Interviewer: The target is a DUF4304 domain-containing protein from bacteria, and the binder is a small protein of 65 residues. Here are the two starting sequences.
Target: MDKKTVETLFGKALAPRGFKKKGTTWYREAQGLLQVVNLQKSSWGASFYVNLAFVPEGMSVEGMPRPKEYQCPIRIRLTSAYPDKKALIERLLRYEDVEMSDEQRTAGIEGMFHDMVLPFMDRLQTVDDLKRAIEGGTFHNASVILVARKHLGLPPP
Starting binder: DEDEDEDEDELLDEKEREEAKKVQAIDDFIEENFDPDSYEIEVDDNGTVTGTVWKDGKIESKIVL

Predicted structure:
Amino acid sequence: MDKKTVETLFGKALAPRGFKKKGTTWYREAQGLLQVVNLQKSSWGASFYVNLAFVPEGMSVEGMPRPKEYQCPIRIRLTSAYPDKKALIERLLRYEDVEMSDEQRTAGIEGMFHDMVLPFMDRLQTVDDLKRAIEGGTFHNASVILVARKHLGLPPP
Amino acid sequence: DEDEDEDEDELLDEKEREEAKKVQAIDDFIEENFDPDSYEIEVDDNGTVTGTVWKDGKIESKIVL
Repeated sequence: MDKKTVETLFGKALAPRGFKKKGTTWYREAQGLLQVVNLQKSSWGASFYVNLAFVPEGMSVEGMPRPKEYQCPIRIRLTSAYPDKKALIERLLRYEDVEMSDEQRTAGIEGMFHDMVLPFMDRLQTVDDLKRAIEGGTFHNASVILVARKHLGLPPP
Repeated sequence: DEDEDEDEDELLDEKEREEAKKVQAIDDFIEENFDPDSYEIEVDDNGTVTGTVWKDGKIESKIVL
């Protein structure tokens, strides 16, 4: 399966849910926060990471309505959000690996959106949802900057 | 549609590409070497990228690129 086919599958899953694409990053306005889904190409080969990010209202980076994923104050890899699915996620996203057929990879990526990406983003649609998730340990192996914690009224780690 | 253009890298200027690579490298390094309670990655105005790893209420490590 080629890189462009994976990107197309991401767009097909995200656009009906109100995400707008720029490059390989998709953005959705939720209630008091911006949600970000990013497809990041690995420096090491024909594979991707799926990154999820959040920008609470009032934390806009230099007034940009669509910050780059790496600039976002709250960032988590899909494999960190679902560590019990890490091997499956990584295998699906090694898009040139021929041990999985294109049909199997397509169905697996569609299942990854249905079971993991979309439910994760749908559970985090308000600032209060995000605050509770951080308090509950959802972001323990993820990047949450101190300024974001202060903005949300959370203690330092 | 113009948003269906090529690579994410083509949407980044040279400074942004360098910063994104540093962030990715620190994300990878933390994932490979730590089991944090939380971490943070910040980019300053000069393009310096700092990762801070938190464990047991303390800073376990700082990575600067």
How does the starting design sit?

Designer: Its acidic first stretch runs past target Lys3 and the Lys21 to Thr25 region. Its helix then crosses target Tyr70, with binder Glu16 pairing with target Lys68, and binder Asp27 and Asp28 with target Arg75 and Arg77. Binder Tyr39 lines up backbone to backbone with target Ala142 and Val144, and binder Trp54 rests on target Leu146 and Pro157. All of this, poses and binding effects alike, is computed, and only experiments could confirm it.

Interviewer: Step 1 makes four changes: glutamate 8 to threonine, leucine 12 to tyrosine, glutamate 19 to tryptophan and glutamate 40 to tryptophan. What is at stake?

Designer: Glu8 hydrogen-bonds with target Thr24 and Thr25, Leu12 lies on target Lys68, Glu19 hydrogen-bonds with and lies against target Tyr70, and Glu40 covers target Ile145 and Leu146 while bonding to Leu146's backbone. Computed binding goes down by a large margin, so the starting design remains the incumbent. The model finds no reliable placement for the variant. Three bulky aromatics may be hard to fit, but the group can't be split.

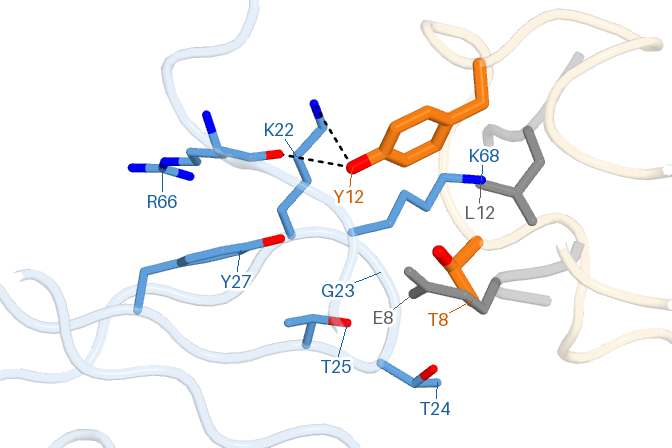
Glutamate 8 to threonine and leucine 12 to tyrosine, old side chains gray and new ones orange, near target Thr24, Thr25 and Lys68 in blue. In every panel, a dashed line is a polar contact in that particular model; the discussion ignores those that don't recur across predictions.

Interviewer: Step 2 is a single change, proline 36 to glutamine. What does the proline do?

Designer: It sits in the loop before the first strand, against target Asn141. With glutamine there, computed binding goes down sharply, and the incumbent stays. Yet the glutamine is modelled hydrogen-bonding with that same Asn141, so the contacts don't explain the fall.

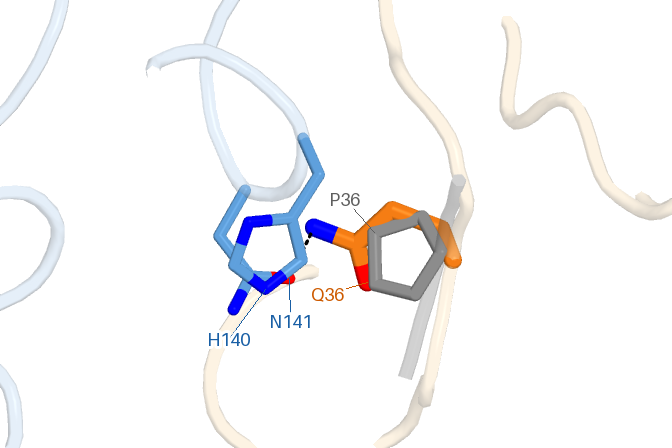
Proline 36 to glutamine, beside target His140 and Asn141.

Interviewer: Step 3 changes only glutamate 19 to phenylalanine, in the helix. What happens at target Tyr70?

Designer: Glu19 both hydrogen-bonds with that tyrosine and lies against it. The change sends computed binding far down, and the incumbent holds. Phenylalanine still covers Tyr70 but cannot replace the hydrogen bond, which is the likely cost. A new hydrogen bond from binder Asp28 to target Trp44 doesn't make up for it.

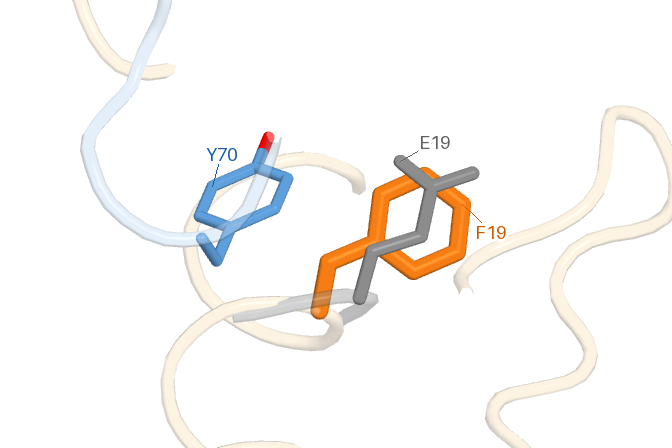
Glutamate 19 to phenylalanine, against target Tyr70.

Interviewer: Step 4 combines glutamate 19 to serine, valine 23 to threonine, proline 36 to arginine and glutamate 42 to methionine. What do those residues touch?

Designer: Glu19 and Val23 both meet target Tyr70, Pro36 meets target Asn141, and Glu42 lies along target Ile145. Computed binding drops heavily, leaving the incumbent in place. No dependable pose emerges. Serine and threonine offer Tyr70 smaller or more polar partners, which may contribute, though no single change can be blamed.

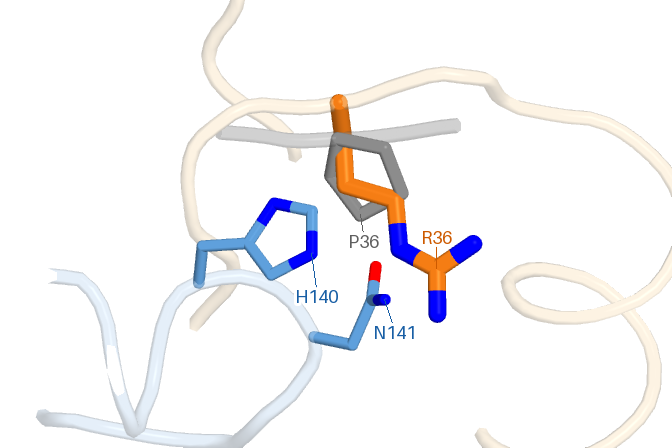
Proline 36 to arginine, near target His140 and Asn141.

Interviewer: Step 5 is glutamate 6 to glutamine, in the opening loop. Does Glu6 hold anything?

Designer: Nothing steadily. Computed binding hardly moves, and the incumbent is kept. The glutamine only grazes target Gly23 and Thr24, while binder Asp7 ends up near target Glu7, a pairing of like charges. With so little contact before or after, a flat result is unsurprising.

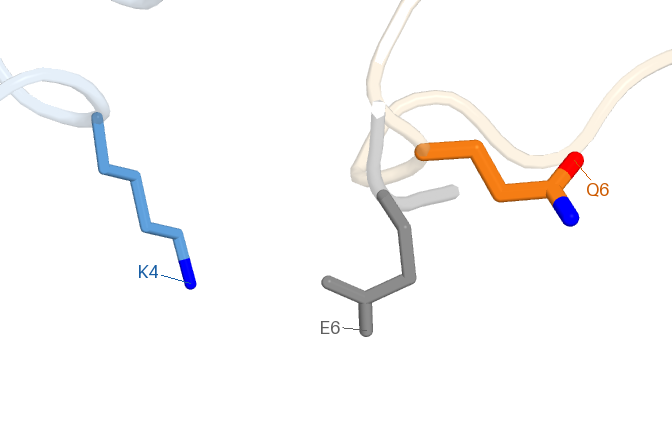
Glutamate 6 to glutamine, with target Lys4 shown.

Interviewer: Step 6 is glutamate 40 to arginine, on the first strand. What is glutamate's role?

Designer: It rests on target Ile145 and Leu146, and its side chain hydrogen-bonds to the backbone of Leu146. For arginine, computed binding goes steeply down, so the incumbent is unchanged. The new residue has no trustworthy placement. Arginine is larger and reverses the charge, so it probably can't take over glutamate's role.

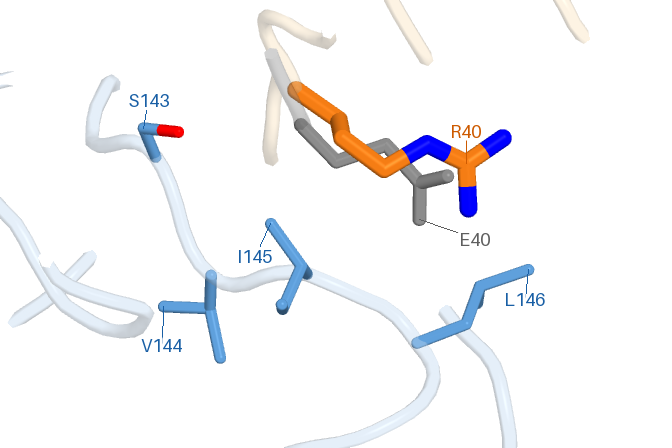
Glutamate 40 to arginine, along target Ser143 to Leu146.

Interviewer: Step 7 is glutamate 8 to glycine, which removes the side chain altogether. What does that side chain hold?

Designer: Hydrogen bonds to target Thr24, including its backbone, and to target Thr25. Computed binding stays about level, and the incumbent is retained. Glycine merely brushes target Gly23 and Thr24. The lost hydrogen bonds seem to be worth little overall, perhaps because this polar edge is open to water.

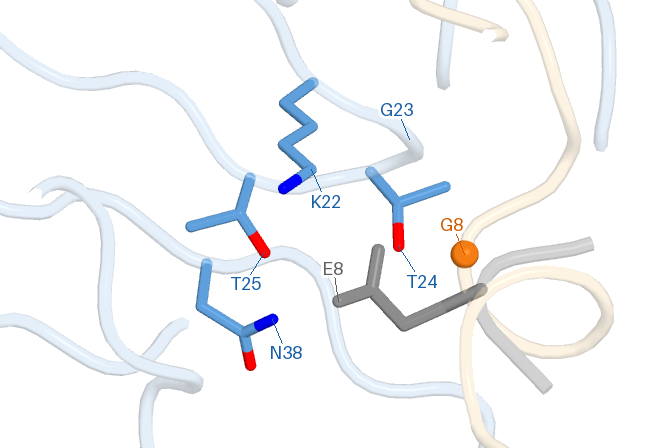
Glutamate 8 to glycine, near target Gly23, Thr24 and Thr25.

Interviewer: Step 8 brings leucine 11 to tryptophan, leucine 12 to tryptophan, glutamate 19 to phenylalanine and alanine 20 to arginine. Where do the old residues sit?

Designer: Leu11 lies over target Lys22 and Gly23, Leu12 over target Lys68, and Glu19 and Ala20 meet target Tyr70. Computed binding goes down by a wide margin, and the incumbent survives. The interface can't be placed with any confidence. Phenylalanine at 19 already does badly alone, so it may weigh here, but the other changes can't be judged separately.

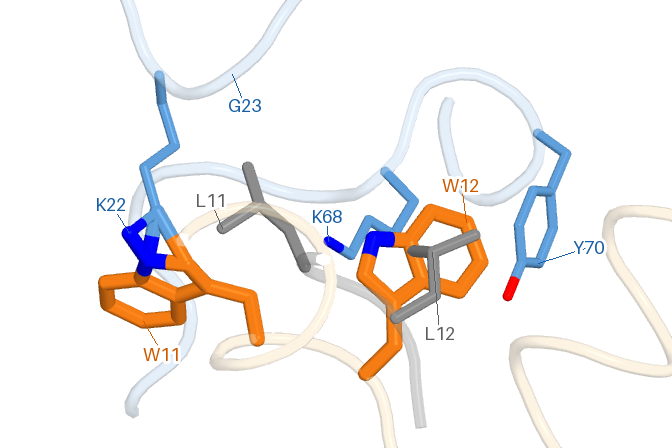
Leucine 11 and leucine 12 to tryptophan, near target Lys22, Gly23 and Lys68.

Interviewer: Step 9 is glutamate 4 to lysine, a charge reversal near the chain's start. What is nearby?

Designer: Target Lys21, which Glu4 only skims. Computed binding is essentially unchanged, and the incumbent stays. The lysine makes no lasting contact. A side chain this loosely engaged probably has little influence, even when its charge flips.

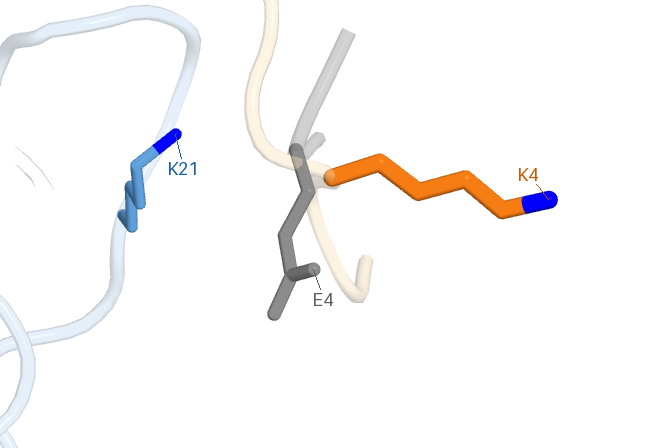
Glutamate 4 to lysine, near target Lys21.

Interviewer: Step 10 has four modest changes: glutamate 4 to aspartate, glutamate 8 to aspartate, valine 23 to isoleucine and valine 43 to alanine. What do they replace?

Designer: Glu4 has its slight touch on target Lys21, Glu8 its hydrogen bonds to target Thr24 and Thr25, and both valines lie against target Tyr70. Computed binding falls a long way, so nothing is adopted. The pose is unreliable. Alanine at 43 gives Tyr70 less greasy surface, a possible factor, but the changes came together.

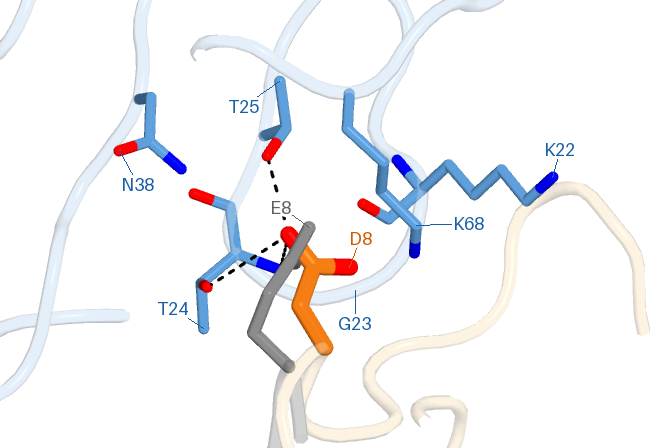
Glutamate 8 to aspartate, around target Thr24 and Thr25.

Interviewer: Step 11 sets glutamate 4 to arginine, glutamate 6 to tryptophan, leucine 12 to tyrosine and isoleucine 41 to lysine. What is there before?

Designer: Glu4 skims target Lys21, Glu6 has no firm contact, Leu12 covers target Lys68, and Ile41 hydrogen-bonds through its backbone to target Ser143. Computed binding goes far down again, with the incumbent untouched. The model can't settle the new side chains, and nothing in the contacts singles out one change. Lysine at 4 is harmless alone, so positive charge there is a weak explanation.

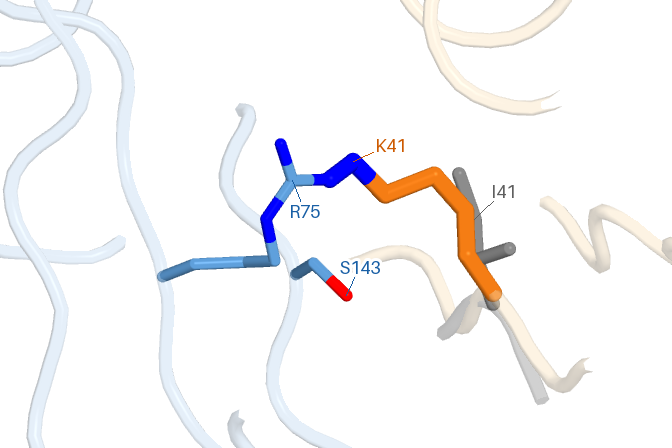
Isoleucine 41 to lysine, near target Arg75 and Ser143.

Interviewer: Step 12 is glutamine 24 to histidine, mid-helix. What does the glutamine offer?

Designer: It lies against target Gln40. Computed binding goes up plainly, and histidine 24 joins the incumbent. Histidine keeps the contact with Gln40 and adds a hydrogen bond to target Glu69. That extra polar partner is the likely source of the gain.

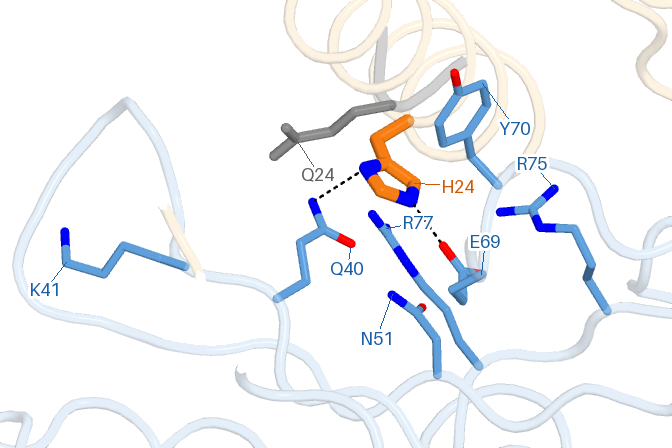
Glutamine 24 to histidine, between target Gln40 and Glu69.

Interviewer: Step 13, on the histidine 24 design, makes four changes: aspartate 7 to proline, leucine 12 to methionine, isoleucine 41 to valine and glutamate 42 to leucine. What do these positions do now?

Designer: Asp7 has no steady partner in this incumbent, Leu12 lies on target Lys68, Ile41 bonds through its backbone to target Ser143, and Glu42 rests on target Ile145. Computed binding rises clearly, so all four changes are kept. Proline 7 now touches target Gly23, the other three keep their old partners, and binder Leu11 gains a backbone hydrogen bond to target Lys68. Leucine should suit greasy Ile145 better than a charged glutamate does, though the gain belongs to the group.

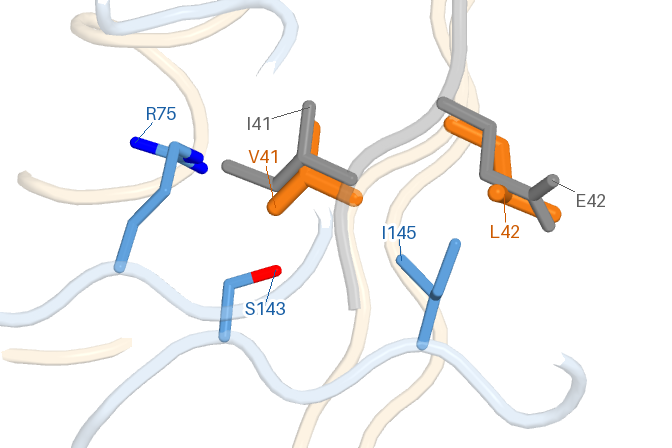
Isoleucine 41 to valine and glutamate 42 to leucine, near target Ser143 and Ile145.

Interviewer: Step 14 changes glutamate 6 to aspartate, glutamate 8 to methionine, aspartate 28 to tryptophan and glutamate 31 to serine. What might be lost?

Designer: Glu6 sits near target Glu7, an unhelpful like charge. Glu8 hydrogen-bonds with target Thr24 and Thr25, Asp28 forms a salt bridge with target Arg77, and Glu31 hydrogen-bonds with target Ser80. Computed binding goes down heavily, and the step 13 design remains the incumbent. No pose can be trusted. Tryptophan can't form Asp28's salt bridge, one plausible cost among four changes.

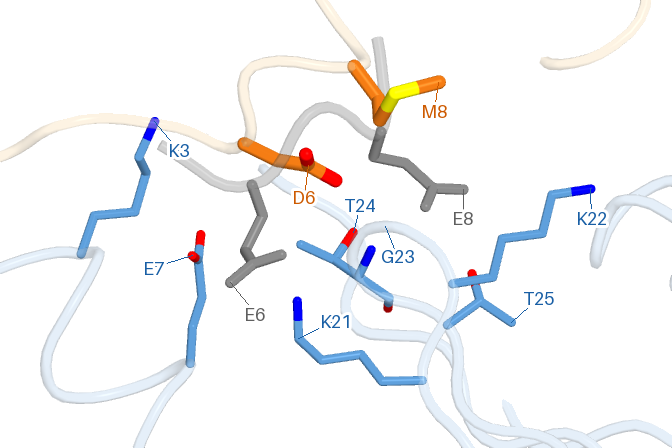
Glutamate 6 to aspartate and glutamate 8 to methionine, laid onto the earlier design's pose near target Glu7, Thr24 and Thr25.

Interviewer: Step 15 has glutamate 4 to glutamine, aspartate 37 to threonine, glutamate 40 to aspartate and valine 41 to arginine. What do the old residues contact?

Designer: Glu4 has no steady contact and Asp37 just reaches target His140. Glu40 covers target Ile145 and Leu146 and bonds to Leu146's backbone, while Val41's backbone bonds to target Ser143. Computed binding sinks far below the incumbent, which stands. The variant's contacts can't be read reliably. Aspartate keeps glutamate's charge but is shorter, so it may not reach as well; the bundle leaves that open.

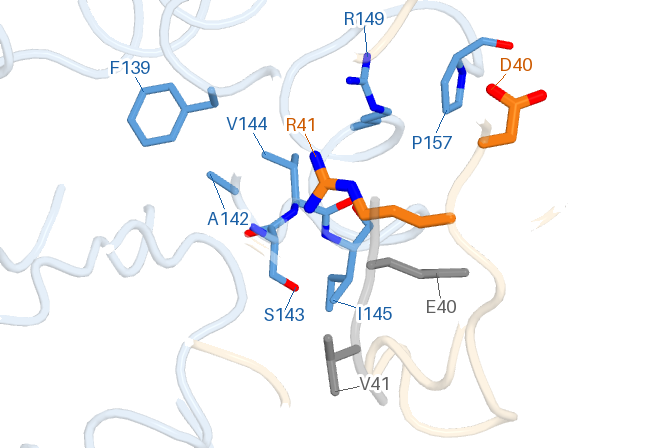
Glutamate 40 to aspartate and valine 41 to arginine, laid onto the earlier design's pose near target Ser143 and Ile145.

Interviewer: Step 16 makes histidine 24 to phenylalanine, aspartate 28 to glutamate, glutamate 31 to aspartate and glutamate 40 to lysine. What is each holding?

Designer: His24 hydrogen-bonds with target Gln40 and Glu69, Asp28 pairs with target Arg77, Glu31 hydrogen-bonds with target Ser80, and Glu40 keeps its contacts with target Ile145 and Leu146. Computed binding goes down, again by a lot, and the incumbent stays. The modelled interface is too uncertain to read. Phenylalanine can't supply histidine's side-chain hydrogen bonds, which may hurt, but it isn't tested alone.

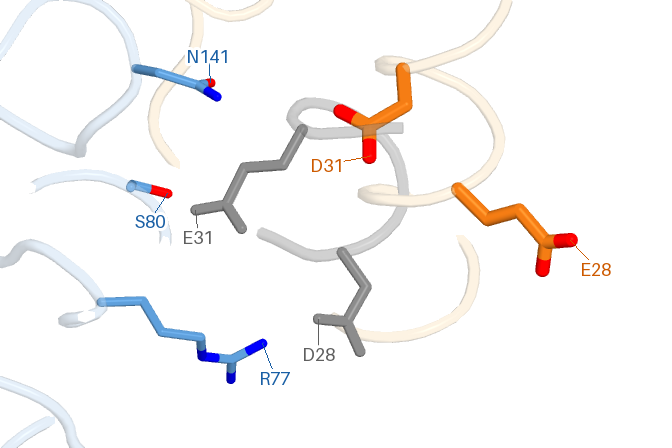
Aspartate 28 to glutamate and glutamate 31 to aspartate, laid onto the earlier design's pose near target Arg77 and Ser80.

Interviewer: Step 17 has leucine 11 to aspartate, glutamate 19 to valine, alanine 20 to tyrosine and glutamate 31 to leucine. What are their starting roles?

Designer: Leu11 covers target Lys22 and bonds through its backbone to target Lys68. Glu19 and Ala20 meet target Tyr70, and Glu31 hydrogen-bonds with target Ser80. Computed binding plunges, and the incumbent remains. There is no dependable placement. Valine can't replace Glu19's side-chain hydrogen bond to Tyr70, a possible cause, though it isn't isolated.

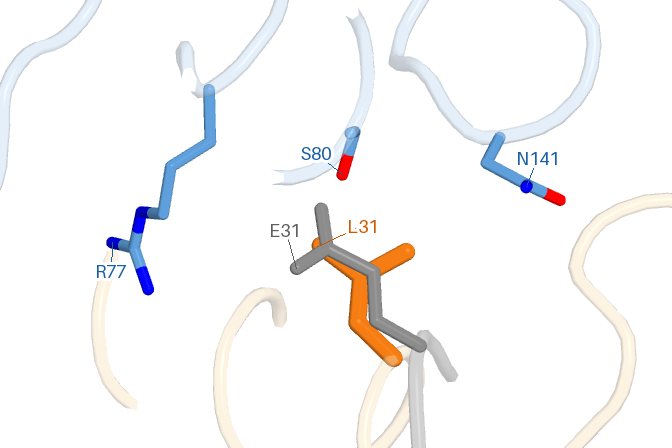
Glutamate 31 to leucine, near target Arg77, Ser80 and Asn141.

Interviewer: Step 18 pairs alanine 20 to tyrosine and glutamate 31 to leucine with glutamate 6 to asparagine and proline 36 to alanine. What do these touch beforehand?

Designer: Ala20 lies on target Tyr70, Glu31 hydrogen-bonds with target Ser80, Glu6 sits near the like charge of target Glu7, and Pro36 rests on target Asn141. Computed binding goes up plainly, and all four changes enter the incumbent. Tyrosine 20 stays on Tyr70, leucine 31 reaches target Arg77 and Asn141, and alanine 36 makes backbone hydrogen bonds with target His140 and Asn141. Asparagine 6 only brushes target Lys41. Binder Glu16 and Val43 let go of Tyr70, so this is a trade. The larger aromatic surface at 20 may help, but credit stays shared.

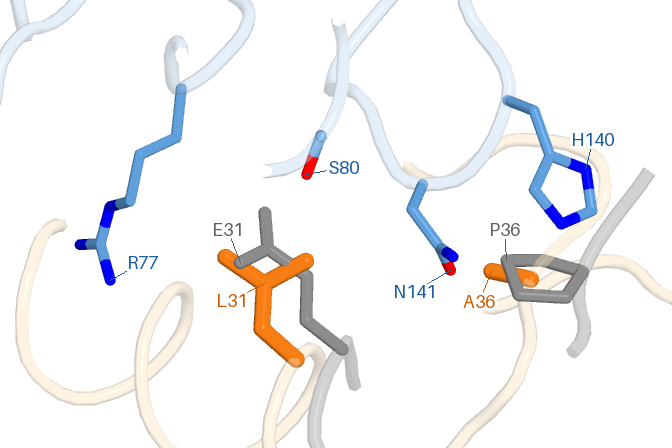
Glutamate 31 to leucine and proline 36 to alanine, near target Arg77, His140 and Asn141.

Interviewer: That is the last step. Which design finishes best?

Designer: The one from step 18, which joins its four changes to those of steps 12 and 13. Its computed binding is far above the starting design's, and its modelled interface is confident.
Final binder: DEDEDNPEDELMDEKEREEYKKVHAIDDFILENFDADSYEVLVDDNGTVTGTVWKDGKIESKIVL

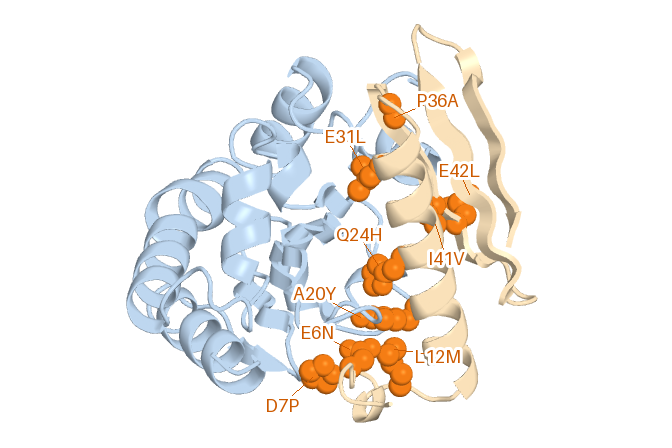
The whole final complex, target pale blue and binder pale orange, with side chains that differ from the start as orange spheres.

Interviewer: So what does this target want from a binder?

Designer: The predictions favor a helix that covers target Tyr70 and also offers it a hydrogen bond. Glutamate at 19 does both, and phenylalanine alone fails there. Tyrosine at 20 is accepted within a successful group. Histidine at 24 has the clearest support, since it improves the prediction by itself, with target Gln40 and Glu69 as partners. Acids at 16, 27 and 28 suit target Lys68, Arg75 and Arg77.

Interviewer: And along the strand?

Designer: Glutamate at 40 looks important: arginine fails alone, and every other replacement sits in a losing group. Tyr39 and residue 41 contribute backbone hydrogen bonds, with valine accepted at 41. Leucine at 42 and 31, and alanine at 36, come with gains, but only in company. Glutamine at 36 is disfavored, for reasons the contacts don't show.

Interviewer: What should a designer avoid?

Designer: Giving up the polar contact at 19 for greasy cover alone, or putting a positive charge at 40. Bulky aromatics at 11 and 12 appear only in losing groups, so they are suspect rather than excluded. The early loop is more forgiving: single changes at 4, 6 and 8 barely shift the prediction, even when hydrogen bonds vanish. A contact in a model isn't necessarily one that matters, and testing a change alone is what tells them apart.